Q: The target, a response regulator receiver domain-containing protein from Desulfobaculum, presents a helix mixing acidic and oily side chains, beside a largely hydrophobic loop. How can a nanobody cover the oily parts while satisfying the charged ones?

Target: MSQEFPVVLIVDDEPLIRETLADFMEDSGYEVLTAESGEDGLEILKRGHVDYATVDMRLPGMDGNAFIIQALKINPQLRLCIFTGSTDYVLPAELSELGLGDDHVLTKPLMSLDVLLERFEKLYGAQA

Starting nanobody: QVQLVESGGRLVQTGGSLRLSCAASGDTDSIYALGWFRQAPGKEREFVAAIGVIRGRTYYADSVAGRFTISRDNAKNTVALQMNSLKPEDTAIYYCAAVAEDEGGLLLKYWGQGTQVTVSS

Predicted complex (target, then binder):
């Protein structure tokens, strides 16, 4: 089998955070795609294969929950982590019915970036 | 903790060039990215440019793409913003920013005090 890098989509409207994540994930062996809105993220998902996504819940326009619901309709195998700045965030029933749980949620400000890699491994196992 | 100190802001004429510098000190090994933001009078702070520390990825706001260049000197813990073809719309206080881990491992944003750039007609 040929070696292929897993593809991660980073959806975040904060440019410095988005580029921090992109730089880190690329160094961690991912091919990185970035979007600054949910709408741009959905366009990326429609056009090509994406293995993982990190989704900031505060996005301009489309809210993060709506983005996730539509993203999983496009690719039901998409592996997700959710970022939220709210300690009171409650995962909506719609997302729970799609297979997401509280362990898919990371609260901002983010812990070490290694936490993201560890969470993907815990939730979805080692990269293919 | 990370401290950021900007320098180089001044008055320049339209069409001119200016180079801003930002010196980082403190826990600089914990920095993941550096960047520039700006705030014009009466406006909200807006993103200008960023550079990642690990792989050197760069990203620019559309309004400055092709005119501004962000660069980093790893040995001196400095980031620079080369600004060419300056326009009156570029008049603002320019802030250096960093994303870094604090002592507890928490990923935080740090800000400099700002340096004034004024572009005259």
């Amino acid at each position: 089998m040929s070696q292929e890098f897993p593809v991660v989509l980073i959806v975040d409207d904060e440019p410095l955070i988005r580029e921090t994540l992109a730089d880190f994930m690329e160094d961690s062996g991912y091919e990185v795609l970035t979007a600054e809105s949910g709408e741009d993220g959905l366009e990326i998902l429609k056009r090509g294969h994406v293995d993982y996504a990190t989704v900031d819940m505060r996005l301009p326009g489309m809210d993060g929950n709506a983005f996730i619901i539509q993203a999983l309709k496009i690719n039901p195998q998409l592996r997700l982590c959710i970022f939220t700045g709210s300690t009171d965030y409650v995962l909506p029933a719609e997302l729970s019915e799609l297979g997401l749980g509280d362990d898919h949620v990371l609260t901002k400000p983010l812990m070490s970036l290694d936490v993201l890699l560890e969470r993907f491994e815990k939730l979805y196992g080692a990269q293919a | 903790q990370v401290q950021l100190v900007e320098s180089g802001g001044r008055l320049v004429q339209t069409g001119g060039s200016l180079r801003l510098s930002c010196a980082a000190s403190g826990d600089t090994d914990s920095i993941y990215a550096l960047g520039w933001f700006r705030q014009a009078p009466g406006k909200e702070r807006e993103f200008v440019a960023a550079i990642g520390v690990i792989r050197g990825r760069t990203y620019y706001a559309d309004s400055v793409a092709g005119r501004f260049t962000i660069s980093r000197d790893n040995a001196k813990n400095t980031v620079a913003l080369q600004m060419n073809s300056l326009k009156p719309e570029d008049t603002a206080i320019y802030y250096c920013a960093a994303v870094a881990e604090d002592e507890g491992g928490l990923l935080l944003k740090y800000w400099g005090q700002g340096t004034q750039v004024t572009v005259s007609s």

A: Initially, its CDR2 meets the target's acidic Glu19, Asp23, Glu26 and Asp27, while CDR3 reaches the target's Pro109 to Leu113. Numbering is sequential along each chain. All structures and binding outcomes here are computed, not measured.

Q: Would lysine in place of the binder's Arg55 bind better or worse than the starting design?

A: Neither; the prediction is about the same. This CDR2 position keeps its backbone hydrogen bond to the target's Asp23 but loses salt bridges to Glu26 and Asp27, suggesting those bridges add little. Arginine stays.

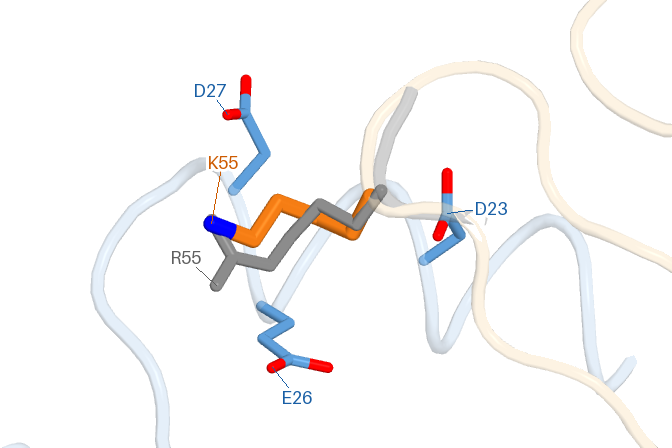
Lysine (orange) in place of Arg55 (gray), beside the target's Asp23, Glu26 and Asp27 (blue). Dashes in these pictures mark polar contacts in a single prediction; some don't hold up in repeat predictions, and the text doesn't count them.

Q: Tell me how alanine in place of Gly35, with leucine in place of Ile54, compares.

A: Far worse, as modelled. Gly35 in CDR1 grazes the target's Leu16, and Ile54 in CDR2 rests against its Phe24 and Asp27. The variant has no reliable pose, so contacts cannot assign blame.

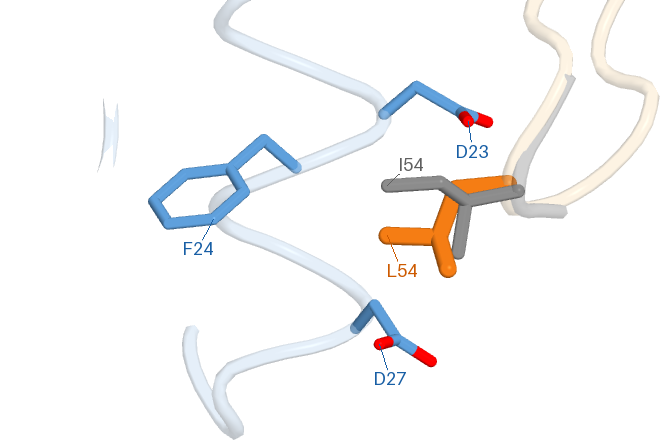
Leucine in place of Ile54, overlaid on the earlier pose, near the target's Asp23, Phe24 and Asp27.

Q: Does alanine in place of Tyr32, with proline in place of Arg55, weaken or strengthen binding?

A: It greatly weakens predicted binding, leaving no dependable pose. Alanine removes a CDR1 ring that covers the target's Thr20 and Leu113, and proline lacks the backbone NH to donate to its Asp23. Either could be responsible.

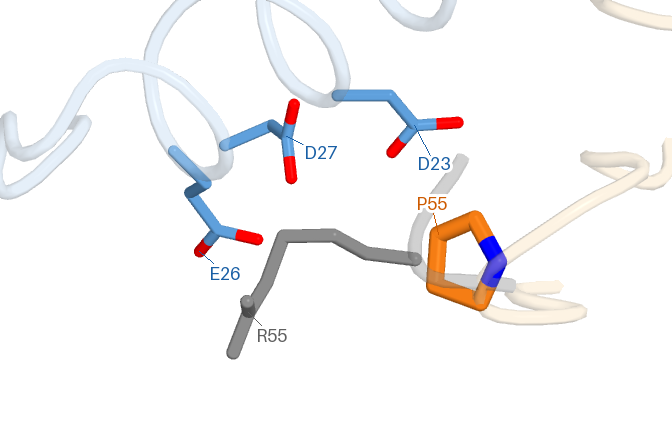
Proline in place of Arg55, by the target's Asp23, Glu26 and Asp27.

Q: Would isoleucine in place of both Arg57 and Val99 bind better or worse?

A: Worse, by prediction. Ile99 in CDR3 keeps valine's contacts with the target's Leu16, Ile17 and Thr20. Ile57 in CDR2 loses salt bridges to the target's Glu19 and Glu26 and a backbone hydrogen bond to Asp23, making it the likelier cause.

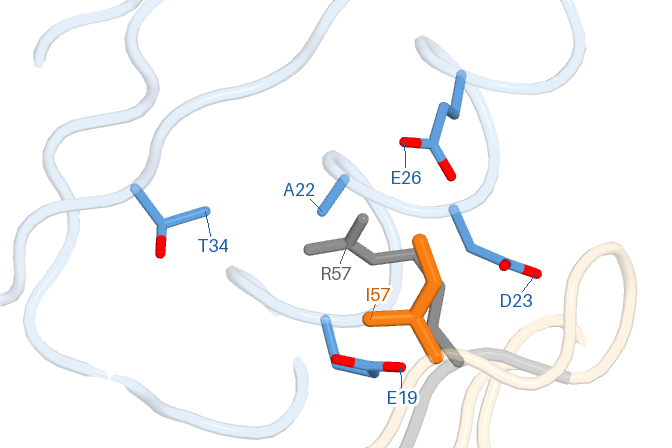
Isoleucine in place of Arg57, near the target's Glu19, Asp23 and Glu26.

Q: Tell me about threonine in place of Gly105, with tryptophan in place of Leu106.

A: Predicted binding is worse. In CDR3, Thr105 now meets the target's Pro109, while Trp106 takes over from the binder's Leu107 in bonding to the target's Leu110 backbone. The added bulk seems to shift the loop's register.

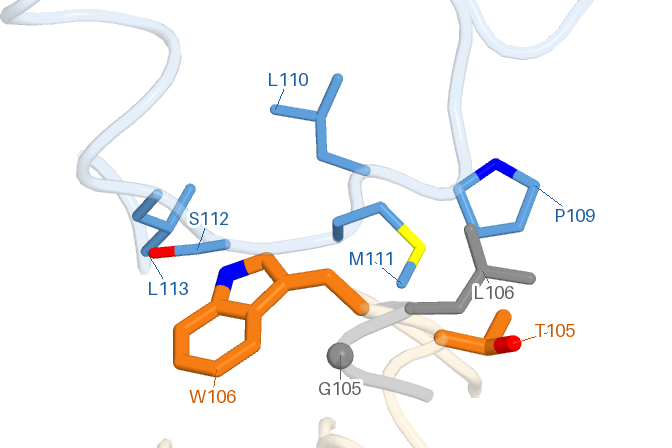
Tryptophan in place of Leu106 and threonine in place of Gly105, along the target's Pro109 to Leu113.

Q: Does isoleucine in place of Tyr32, with tryptophan in place of Tyr59, weaken or strengthen binding?

A: It sharply weakens modelled binding, and the pose is uncertain. Tryptophan may crowd the target's Glu19, where Tyr59 in CDR2 rests. Both variants lacking Tyr32 fare badly, hinting that its ring matters, though neither isolates it.

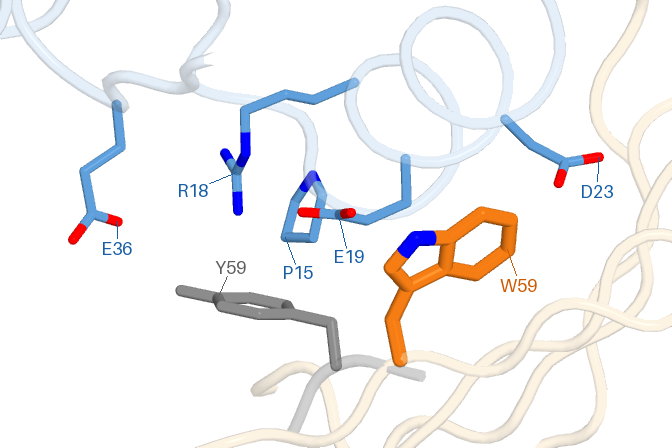
Tryptophan in place of Tyr59, near the target's Pro15, Arg18 and Glu19.

Q: Would arginine in place of Glu101, with tryptophan in place of Gly105, bind better or worse?

A: Far worse, in the prediction. Glu101's contact with the target's Ser112 disappears, and both new side chains merely brush the target. The binder's Leu107 again loses its backbone bond, suggesting a displaced CDR3.

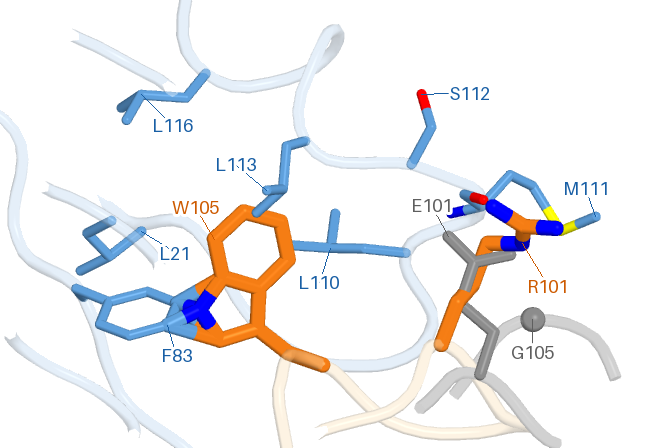
Tryptophan in place of Gly105 and arginine in place of Glu101, with the old binder overlaid, near the target's Leu110 to Leu113.

Q: Tell me how threonine in place of Arg57, with lysine in place of Val99, fares.

A: Predicted binding is far worse, with no trustworthy pose. Threonine cannot form arginine's salt bridges, and lysine would bring charge against the target's oily Leu16 and Ile17. Both plausibly hurt.

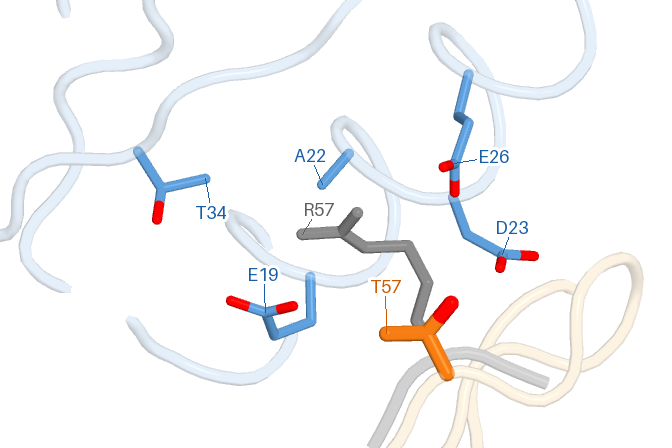
Threonine in place of Arg57, overlaid on the earlier pose, near the target's Glu19, Asp23 and Glu26.

Q: Does threonine in place of Glu101, with tyrosine in place of Leu106, weaken or strengthen binding?

A: Neither; the prediction holds roughly steady. Thr101 lets go of the target's Ser112, while Tyr106 covers its Pro109 and Met111 as leucine does. The serine contact looks dispensable. The starting design remains the best design so far.

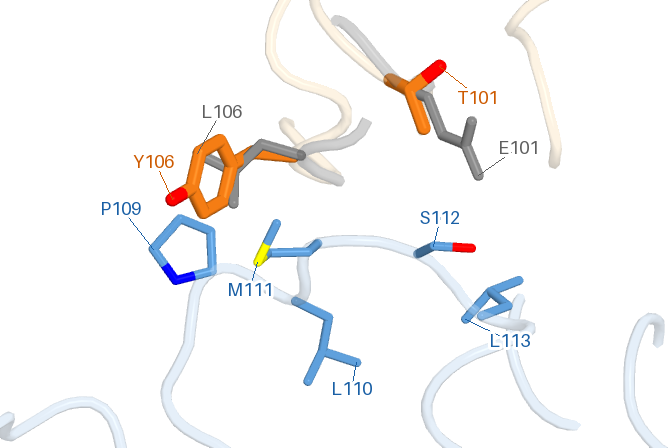
Tyrosine in place of Leu106 and threonine in place of Glu101, along the target's Pro109 to Leu113.

Q: Would leucine in place of Ile54, alone, bind better or worse?

A: Better, by prediction, and it is carried forward. It keeps the same contacts with the target's Asp23, Phe24 and Asp27, so the gain may reflect a subtler fit. This points to Ala35, alone or in combination, as the problem in the earlier pair.

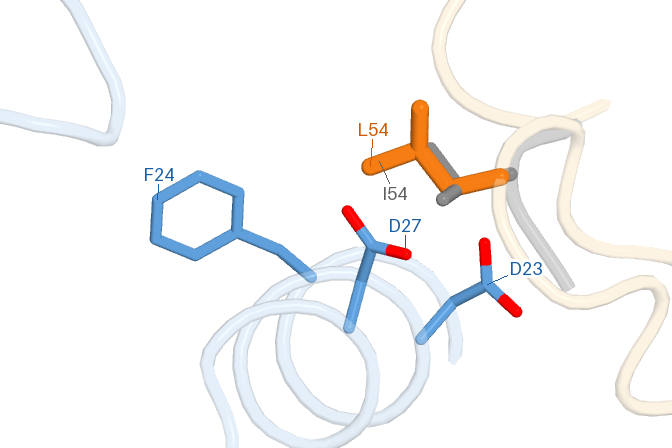
Leucine in place of Ile54, beside the target's Asp23, Phe24 and Asp27.

Q: Tell me how proline in place of Leu106, with threonine in place of Leu108, compares with the best design so far.

A: Predicted binding is better, and both are kept. Leu106 only skims the target in the Leu54 design, whereas Pro106 settles against its Pro109 and Met111, perhaps stiffening CDR3. Position 108 makes no lasting contact either way. The trial cannot divide the credit.

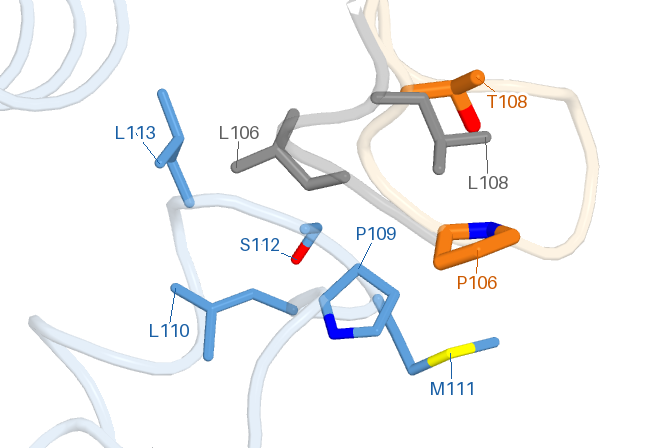
Proline in place of Leu106 and threonine in place of Leu108, by the target's Pro109 to Leu113.

Q: Does glutamate in place of Gly105, with valine in place of Leu107, weaken or strengthen binding?

A: It greatly weakens computed binding. Glu105 gains salt bridges to the target's Arg58 and Lys108, but Val107 loses leucine's hold on the target's Leu110 and Leu113, and Pro106 loses its packing. The new bridges apparently cannot repay that rearrangement.

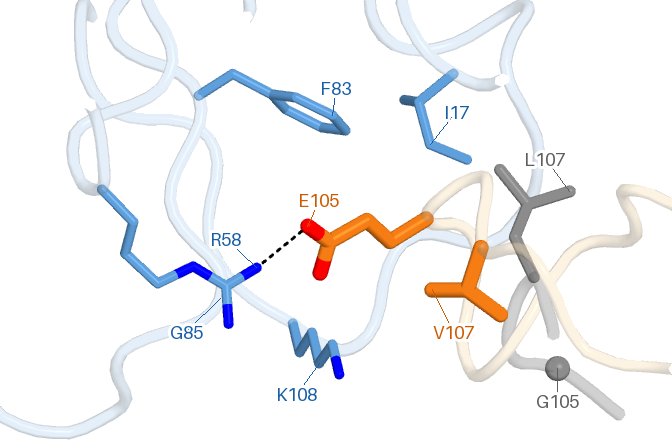
Glutamate in place of Gly105 and valine in place of Leu107, with the old binder overlaid, near the target's Ile17, Arg58 and Lys108.

Q: Would tyrosine in place of Leu34, with valine in place of Arg55, bind better or worse?

A: Better, as modelled, and both are kept. Position 34 in CDR1 still only grazes the target's Leu16. Val55 preserves the backbone bond to the target's Asp23 and the packing on Glu26 and Asp27, so charge seems unnecessary here. The contacts do not explain the gain.

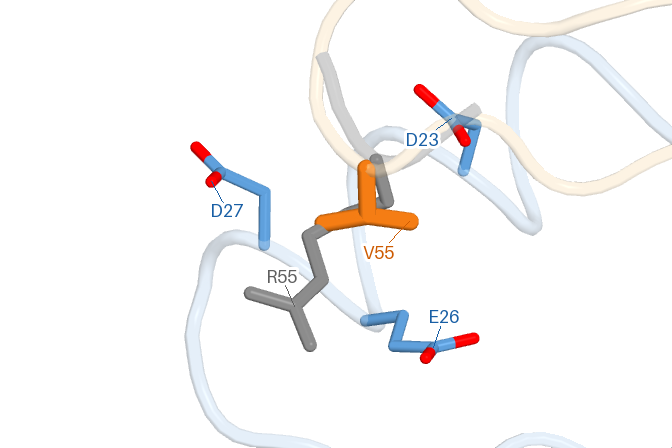
Valine in place of Arg55, beside the target's Asp23, Glu26 and Asp27.

Q: Tell me how valine in place of Arg57 fares.

A: Predicted binding is worse. The backbone bond to the target's Asp23 survives, but salt bridges to Glu19 and Glu26 vanish, along with packing on Ala22. This lone replacement suggests that arginine's charge and reach matter here.

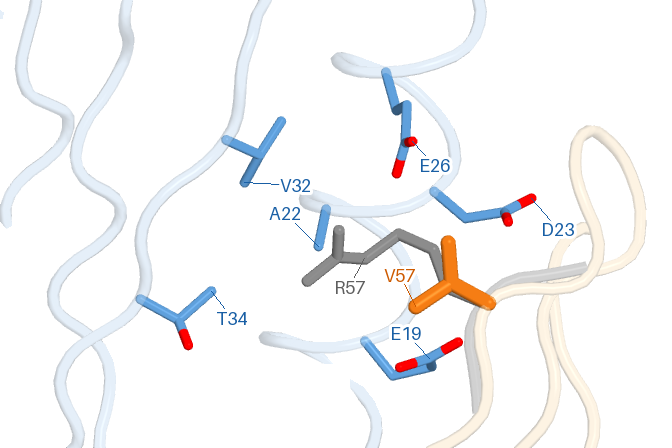
Valine in place of Arg57, near the target's Glu19, Ala22, Asp23 and Glu26.

Q: Does isoleucine in place of Leu54, with arginine in place of Val55, weaken or strengthen binding?

A: It weakens predicted binding. The restored arginine forms no salt bridge and lacks valine's contact with the target's Glu26, while the binder's Val53 loses its backbone bond to the target's Asp23. Either reversal could contribute.

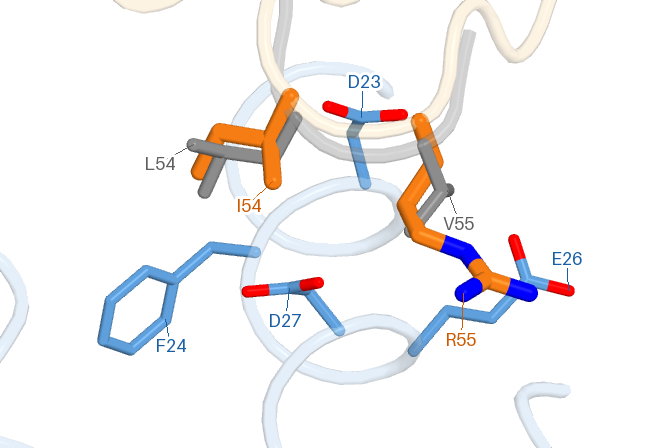
Arginine in place of Val55 and isoleucine in place of Leu54, by the target's Asp23, Phe24, Glu26 and Asp27.

Q: Which design is best overall?

A: The one carrying Tyr34, Leu54, Val55, Pro106 and Thr108. It has a confidently modelled interface and is predicted to bind far better than the start.

Final sequence: QVQLVESGGRLVQTGGSLRLSCAASGDTDSIYAYGWFRQAPGKEREFVAAIGVLVGRTYYADSVAGRFTISRDNAKNTVALQMNSLKPEDTAIYYCAAVAEDEGGPLTKYWGQGTQVTVSS

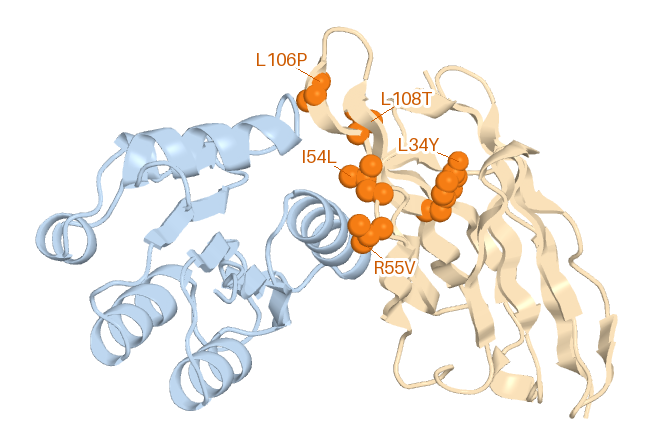
The final complex, with the target pale blue, the binder pale orange and changed side chains as orange spheres.

Q: What does this target want from a binder?

A: The predictions favor a CDR2 backbone that hydrogen-bonds to the target's Asp23 from positions 53 to 57, with Leu54 against the target's Phe24 and Arg57 bridging its Glu19 and Glu26. Position 55 needs no charge.

On weaker evidence from paired replacements, they favor the binder's Tyr32 over the target's Thr20, an oily Val99 against its Leu16, and Pro106 and Leu107 along its loop, preserving the backbone bond to Leu110. Short, uncharged side chains at 57 are disfavored. Enlarging Gly35 or Gly105, proline at 55 and charge at 99 also look risky, though none is tested alone.